Mutating an antibody Fv against human double-stranded RNA-specific adenosine deaminase

The target was a double-stranded RNA-binding (DRBM) domain of this enzyme: NPVGGLLEYARSHGFAAEFKLVDQSGPPHEPKFVYQAKVGGRWFPAVCAHSKKQGKQEAADAALRVLIG

The starting Fv paired a heavy chain (HC) with a light chain (LC): VH: EVQLLESGGGLVQPGGSLRLSCAASGFTFSKYDMSWVRQAPGKGLEWVSSIDQGSNFIYYADSVKGRFTISRDNSKNTLYLQMNSLRAEDTAVYYCARLLPYSIEDEGEQPVWGQGTTVTVSS VL: QAVLTQPASLSASPGASASLTCTLRSGSSSLVPIYYWYQQKPGSPPQYLLRYLSDSYKQQGSGVPSRFSGSKDASANAGILLISGLQSEDEADYYCMIDYGSSSVFGGGTKLTVL

Computed backbone of the complex, before any changes:
Amino acid sequence: NPVGGLLEYARSHGFAAEFKLVDQSGPPHEPKFVYQAKVGGRWFPAVCAHSKKQGKQEAADAALRVLIG
Amino acid sequence: EVQLLESGGGLVQPGGSLRLSCAASGFTFSKYDMSWVRQAPGKGLEWVSSIDQGSNFIYYADSVKGRFTISRDNSKNTLYLQMNSLRAEDTAVYYCARLLPYSIEDEGEQPVWGQGTTVTVSS
Amino acid sequence: QAVLTQPASLSASPGASASLTCTLRSGSSSLVPIYYWYQQKPGSPPQYLLRYLSDSYKQQGSGVPSRFSGSKDASANAGILLISGLQSEDEADYYCMIDYGSSSVFGGGTKLTVL
């Protein structure tokens, strides 16, 4: 669970973590949502998904890859 | 107006050290990630190092890891680059830059570059 | 680990259009790059032109003419800077950049010649 993992990482380091919907496009039956995660004042790479829930998961995963390796 | 002004460049022998400074004005320095980018004579732009607003996330290009240290003093609106064990290939113009916005949603924020300071490493 | 590749040079005639590509090679399949573009003339620092994520999320740099625009070619995994109505002052080096989390990544640059 990347969102849970990122929130645990942030808490353990004293950082705030948040997710932002940066862009939304596409027709209603094929929506695209672009999300970024922010941890400790830094925005991490944007990711695209077909649902808001998946977008947060993908954004958290992208941030964790940078933070943990 | 938003300005970045680098200083501290000069001529130095291989193995020597230099400390670059970048004075920021016209914006709330403590809100932004800051970067050093260099450009060797006749070559392209090369990212060197970045530091976040609180100095919690610091990253270096592989070519400078272990030799360069980025830092900042938010009370003085100043970014620094300590360069040790300098090599001929470090010869370049060094730019201080604010490459990323505070918030991706803020359409009014754009990248800012300084004028650069020249570092020459030669025997 | 991300790499941005730009052609080393490009030539085009005054009044024509130039399409400058910036191809991303990355290990991540879900990343959506925001392409930043810079113009650099000899003896000067880079100048910000624009950034592009999508038609809904883009920014033109202050004072940058509307004949400069950004787009993407999804099939090529590339950002594109389009310069229309080329003028002699557009002759310059052009760099693309993305933020790859632990680093900012620059392309090698394209020297645009306006003949």
């Amino acid at each position: 669970n990347p969102v849970g993992g990122l929130l645990e990482y942030a808490r353990s380091h004293g950082f705030a973590a948040e997710f932002k919907l940066v862009d939304q496009s596409g027709p209603p039956h094929e929506p695209k949502f672009v999300y970024q995660a922010k941890v400790g004042g830094r925005w991490f790479p944007a990711v695209c998904a077909h649902s808001k829930k998946q977008g947060k998961q993908e954004a958290a995963d992208a941030a964790l890859r940078v933070l943990i390796g | 107006e938003v300005q970045l002004l680098e200083s501290g460049g000069g001529l130095v022998q291989p193995g020597g050290s230099l400390r670059l400074s970048c004075a920021a004005s016209g914006f709330t320095f403590s809100k932004y990630d800051m970067s050093w980018v260099r450009q060797a004579p006749g070559k392209g732009l090369e990212w060197v190092s970045s530091i976040d607003q609180g100095s919690n996330f610091i990253y270096y290009a592989d070519s400078v890891k272990g030799r360069f240290t980025i830092s900042r003093d938010n009370s003085k609106n100043t970014l620094y680059l300590q360069m040790n064990s300098l090599r001929a290939e470090d010869t370049a113009v060094y730019y201080c830059a604010r490459l990323l916005p505070y918030s991706i949603e803020d359409e009014g924020e754009q990248p800012v570059w300084g004028q650069g300071t020249t570092v020459t490493v030669s025997s | 680990q991300a790499v941005l590749t730009q052609p080393a040079s490009l030539s085009a005639s005054p009044g024509a259009s130039a399409s400058l590509t910036c191809t991303l090679r990355s290990g991540s399949s879900s990343l959506v790059p925001i392409y930043y573009w810079y113009q650099q003339k000899p003896g000067s620092p880079p100048q910000y032109l624009l950034r592009y994520l999508s038609d809904s999320y883009k920014q033109q740099g202050s004072g940058v003419p509307s004949r400069f625009s950004g787009s993407k070619d999804a099939s090529a995994n590339a950002g594109i800077l389009l310069i229309s109505g080329l003028q002699s002052e557009d002759e310059a080096d052009y760099y693309c950049m993305i933020d790859y989390g632990s680093s900012s990544v620059f392309g090698g640059g394209t020297k645009l010649t306006v003949l």

The site spanned the target's strands (Val22, Ala46's neighbours Val47 and Cys48), a loop (Arg42 to Ala46) and a helix (Val66, Leu67). Numbering is sequential along each chain, and residues without a chain label are the target's. Initially, LC Ser30 and LC Val32 made backbone hydrogen bonds with Cys48 and Ala46, while HC Tyr59, LC Asp99 and LC Gly101 gathered around Arg42. CDR-H3 reached Lys20, Val22 and Trp43.

All structures and outcomes here were computed rather than measured, and remain plausible but untested predictions.

Trial 1. HC Asn56Tyr left predicted binding about the same. The CDR-H2 asparagine had rested against Phe15. The mutant could not be placed reliably, so the ring's contacts were unknown, and the starting design stood.

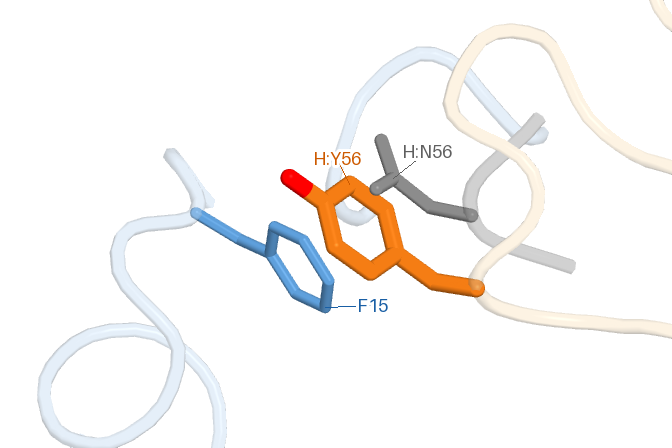
HC Asn56Tyr is shown with the old side chain in gray, the new one in orange and the target's Phe15 in blue. Each close-up shows one of several predicted models, with close polar atoms joined by dashes; the text follows the consensus of the predictions, so the two can differ.

Trial 2. LC Ser102Leu gave a predicted loss and was discarded. The CDR-L3 serine had only grazed Arg42 and Val66. Leucine may have been too bulky there, but an uncertain mutant structure left the cause open.

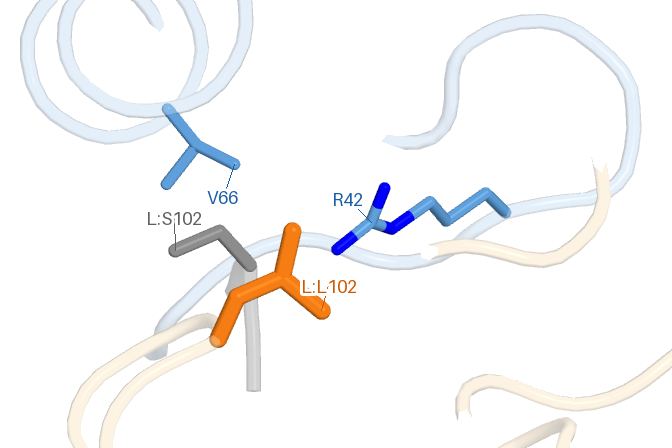
LC Ser102Leu is shown with target Arg42 and Val66.

Trial 3. HC Ser103Trp produced a predicted gain and became the best design so far. In CDR-H3, serine had brushed Trp43, and tryptophan merely brushed Gln36. Neighbouring HC Tyr102, however, now packed against Trp43, suggesting that the large ring helped indirectly by shaping the loop.

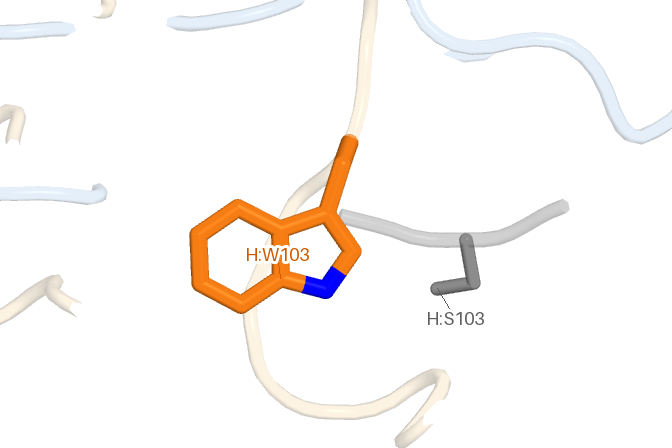
HC Ser103Trp is shown with the old binder overlaid on the new pose.

Trial 4. A predicted loss followed HC Ile104Pro, so isoleucine stayed. By then it only skimmed Trp43, whereas proline lay against both Lys20 and Trp43. Yet HC Tyr102 traded Trp43 for Lys38, and LC Tyr57 left Val22. Proline's constrained backbone may have rearranged CDR-H3 at a cost exceeding its local benefit.

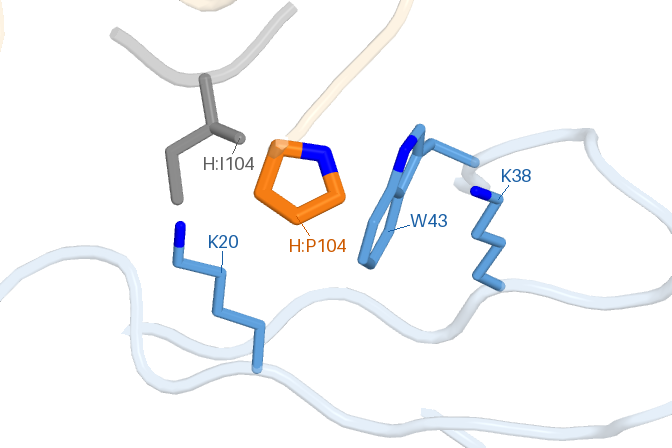
HC Ile104Pro is shown in overlay with target Lys20, Lys38 and Trp43.

Trial 5. LC Ser54Tyr was predicted to be neutral and was not kept. In CDR-L2, a hydrogen bond to Asp23 gave way to ring contacts with Asp23 and Val34. LC Ser56 took over bonding to Asp23, which may have evened the exchange.

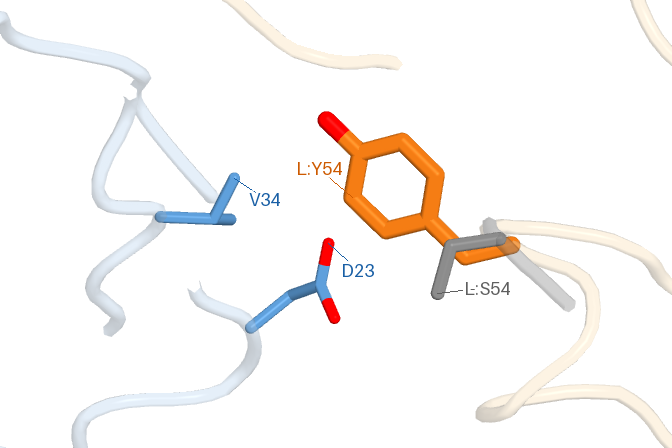
LC Ser54Tyr is shown with target Asp23 and Val34.

Trial 6. LC Gly101Val made no appreciable predicted difference, and glycine remained. This CDR-L3 residue had lightly touched Pro45 and Val66; valine made equally faint contact with Arg65 and Val66. The binder shifted, gaining a salt bridge from HC Glu105 to Lys38 but losing the bond from LC Ser54 to Asp23.

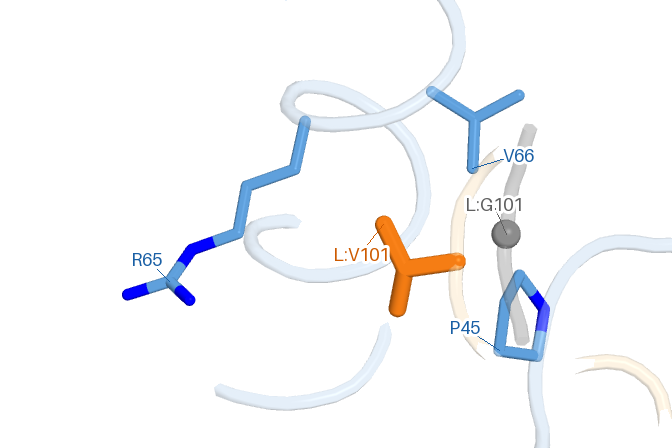
LC Gly101Val is shown with target Pro45, Arg65 and Val66.

Trial 7. With HC Asp52Tyr, predicted binding held level, and the mutation was set aside. The CDR-H2 aspartate had scarcely reached Arg42, while tyrosine packed against Arg42, Phe44 and Val66. The extra contact was perhaps offset by removing a negative charge near the arginine, or by LC Ser54 releasing Asp23.

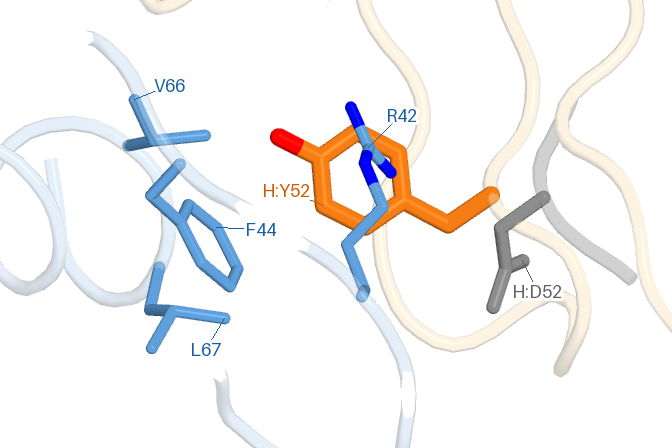
HC Asp52Tyr is shown with target Arg42, Phe44, Val66 and Leu67.

Trial 8. HC Trp103Tyr brought neither a predicted gain nor a loss, so tryptophan was retained. Tyrosine replaced a glancing contact with Gln36 by packing against Trp43. Since both rings fared alike, aromatic bulk probably mattered more than either particular contact.

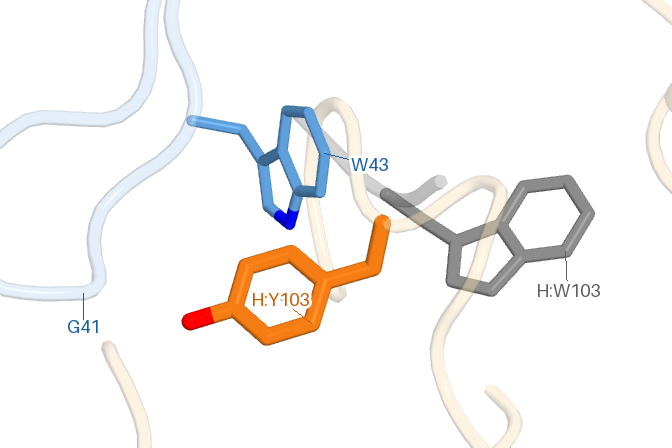
HC Trp103Tyr is shown with target Gly41 and Trp43.

Trial 9. HC Gln53Leu gave a predicted loss, though with some doubt, and was dropped. Glutamine had just reached Gly40, and leucine settled against Gly40 and Gly41. Glycines offer a hydrophobic side chain little but polar backbone, and HC Tyr102 also lost its packing against Trp43; either could have contributed.

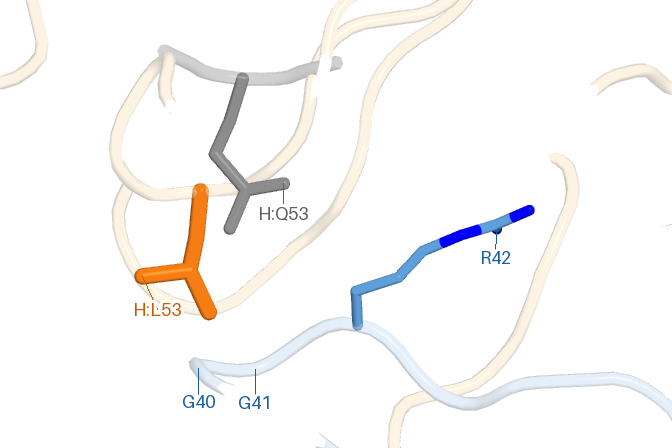
HC Gln53Leu is shown with target Gly40, Gly41 and Arg42.

Trial 10. HC Tyr102Ile was rejected after a predicted loss. The tyrosine had lain across Trp43, Phe44 and Pro45, whereas isoleucine offered only a backbone hydrogen bond to Trp43. A flat ring apparently suited this aromatic and proline surface better than a branched aliphatic group.

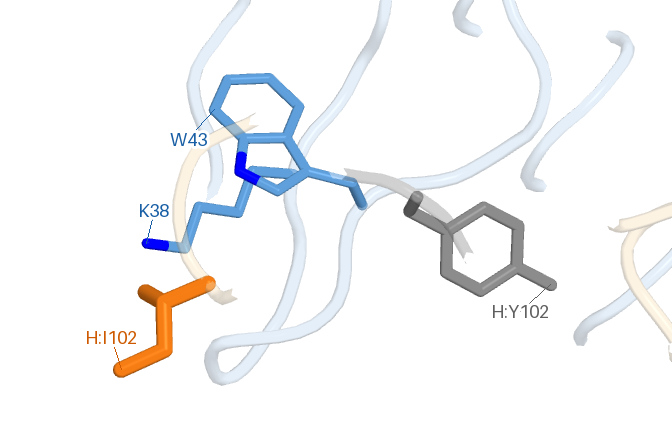
HC Tyr102Ile is shown in overlay with target Lys38 and Trp43.

Trial 11. The prediction for HC Asp52Glu was essentially unchanged, and aspartate stayed. The longer side chain kept the negative charge but rested on Gly41 instead of grazing Arg42. Together with trial 7, this suggested a tolerant position.

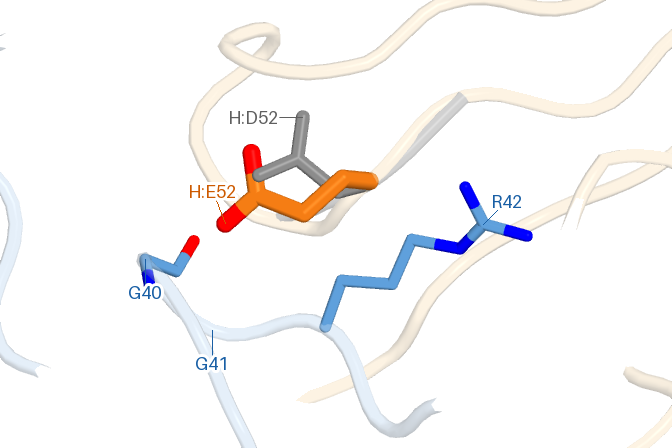
HC Asp52Glu is shown in overlay with target Gly40, Gly41 and Arg42.

Trial 12. HC Tyr59Ile caused a large predicted loss and was discarded. In the best design so far, this CDR-H2 tyrosine made only marginal contact with Val66, and the mutant yielded no dependable binding geometry. So little contact did not explain so large an effect.

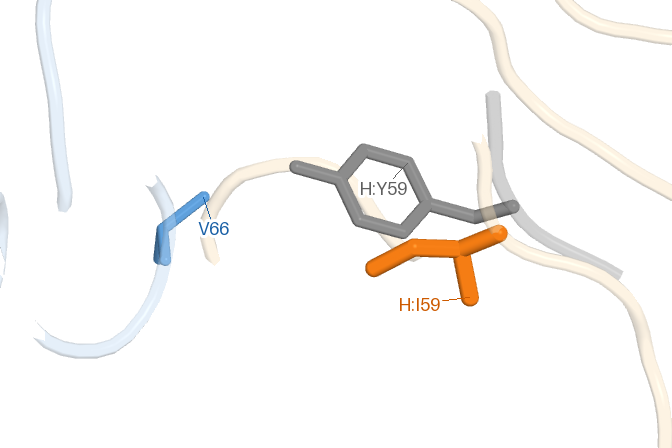
HC Tyr59Ile is shown with target Val66.

Trial 13. LC Gly101Tyr brought a large predicted gain and was carried forward with HC Trp103. Where glycine had skimmed Pro45 and Val66, tyrosine packed against both and against Ala62 and Arg65 on the helix. HC Tyr102 also gained a backbone hydrogen bond to Gln36, and HC Trp103 settled against Trp43. The new ring probably spanned a gap that valine had been too short to fill.

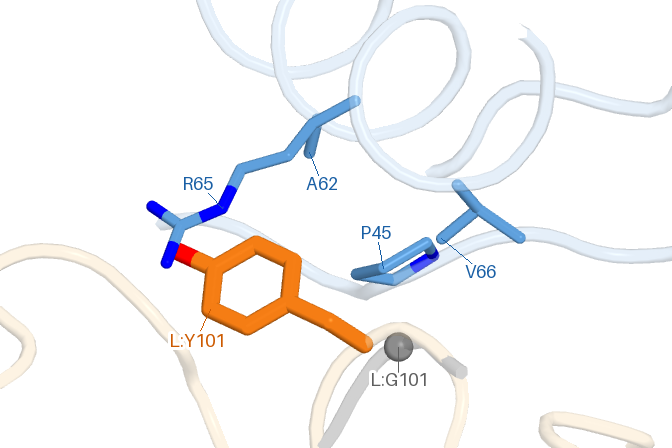
LC Gly101Tyr is shown with target Pro45, Ala62, Arg65 and Val66.

Trial 14. LC Tyr57Ile yielded a predicted gain and joined the best design so far. The CDR-L2 tyrosine had contacted Lys20 and Val22; isoleucine kept only Val22, and LC Tyr101 lost its packing against Pro45. A compact hydrophobic group may have matched the valine better, although the contacts alone did not account for the gain.

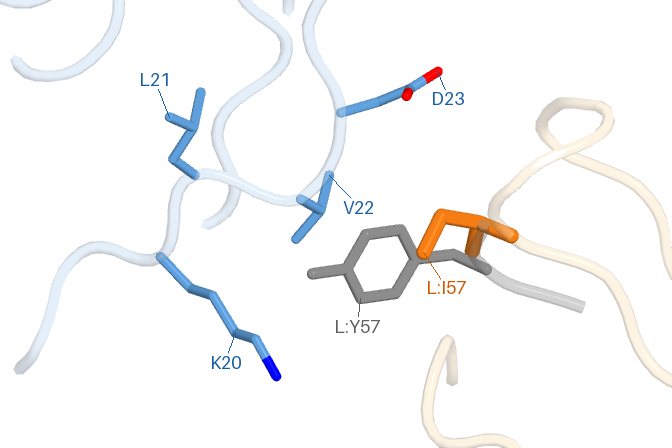
LC Tyr57Ile is shown with target Lys20, Leu21, Val22 and Asp23.

Trial 15. HC Gln53Tyr left the prediction level and was not adopted. Glutamine by now rested on Arg42. Tyrosine preserved that contact, packed against Gly40 and hydrogen-bonded to its backbone. Retaining a polar group may explain why it was tolerated where leucine, in an earlier design, probably was not.

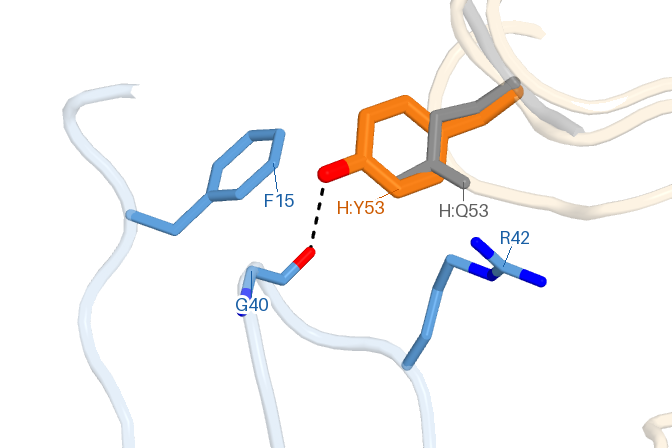
HC Gln53Tyr is shown with target Phe15, Gly40 and Arg42.

Trial 16. LC Leu31Tyr led to a large predicted loss, so leucine remained. Both side chains contacted Pro45 from CDR-L1, but despite some new contacts elsewhere, HC Ile104 lost Val22 and Trp43, and HC Gln53 lost Arg42. The larger ring may have disturbed the seating of the whole Fv.

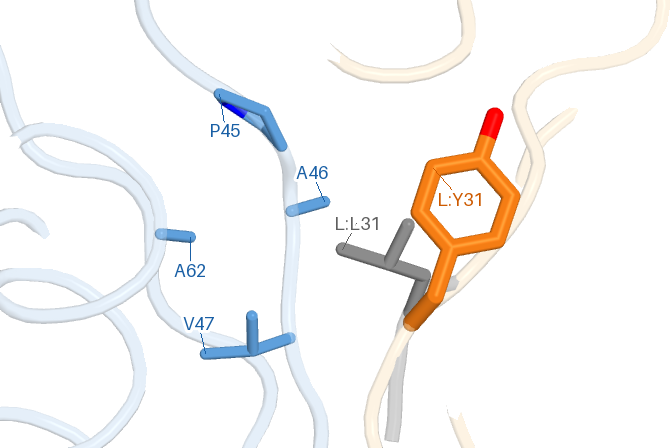
LC Leu31Tyr is shown with target Pro45, Ala46, Val47 and Ala62.

Trial 17. No clear predicted change came from LC Ser30Phe, and serine was kept. The backbone hydrogen bond with Cys48 survived, as it required no particular side chain. The ring added contact with Glu58, possibly offset by LC Leu31 leaving Pro45.

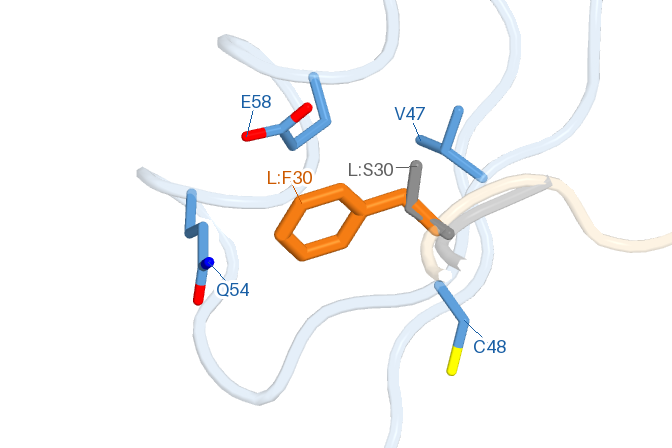
LC Ser30Phe is shown with target Val47, Cys48, Gln54 and Glu58.

Trial 18. HC Glu105Trp was about neutral in the prediction and was not retained. Glutamate had formed a salt bridge with Lys38 and leaned on Trp43. Tryptophan covered Lys20, Val22, Gln36 and Trp43, but the salt bridge vanished and HC Ile104 lost Val22 and Trp43. The ring seemed largely to replace its neighbour's packing.

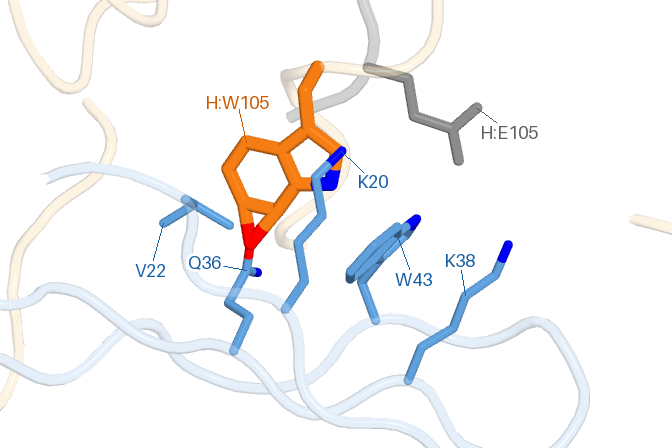
HC Glu105Trp is shown with target Lys20, Val22, Gln36, Lys38 and Trp43.

The best design overall, HC Ser103Trp + LC Tyr57Ile + LC Gly101Tyr, had a confidently modelled interface and showed a large predicted gain over the start: VH: EVQLLESGGGLVQPGGSLRLSCAASGFTFSKYDMSWVRQAPGKGLEWVSSIDQGSNFIYYADSVKGRFTISRDNSKNTLYLQMNSLRAEDTAVYYCARLLPYWIEDEGEQPVWGQGTTVTVSS VL: QAVLTQPASLSASPGASASLTCTLRSGSSSLVPIYYWYQQKPGSPPQYLLRYLSDSIKQQGSGVPSRFSGSKDASANAGILLISGLQSEDEADYYCMIDYYSSSVFGGGTKLTVL

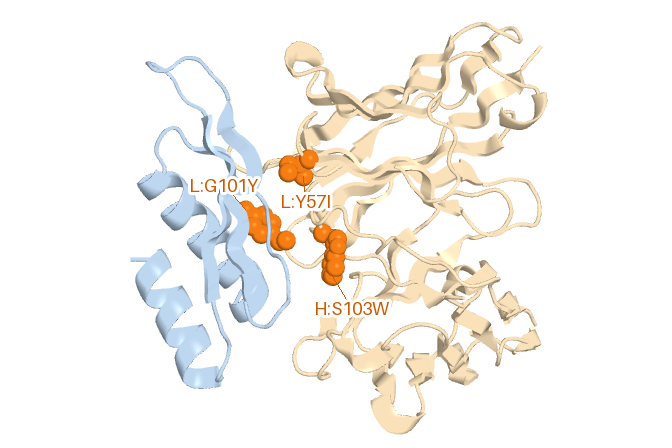
The final complex is shown with the target in pale blue, the binder in pale orange and the mutated side chains as orange spheres.

Against this target, the predictions favored aromatic side chains facing the loop and helix: tyrosine at LC 101 against Ala62, Arg65 and Val66, tyrosine at HC 102 across Trp43 to Pro45, and tryptophan or tyrosine at HC 103. They also favored keeping HC Tyr59, which finally hydrogen-bonded to the Val66 backbone, and placing isoleucines at LC 57 and HC 104 beside Val22. Backbone bonds from LC 30 and LC 32 to Cys48 and Ala46, and salt bridges from HC Asp33 to Arg42 and HC Glu105 to Lys38, supported this arrangement, although the Lys38 bridge was replaceable.

The predictions disfavored isoleucine at HC 59 or HC 102, proline at HC 104, tyrosine at LC 31, and leucine at LC 102 and probably HC 53. Extra rings at HC 52, 53, 56 and 105 or LC 30 and 54 were merely tolerated: more contact at one residue did not by itself improve predicted binding.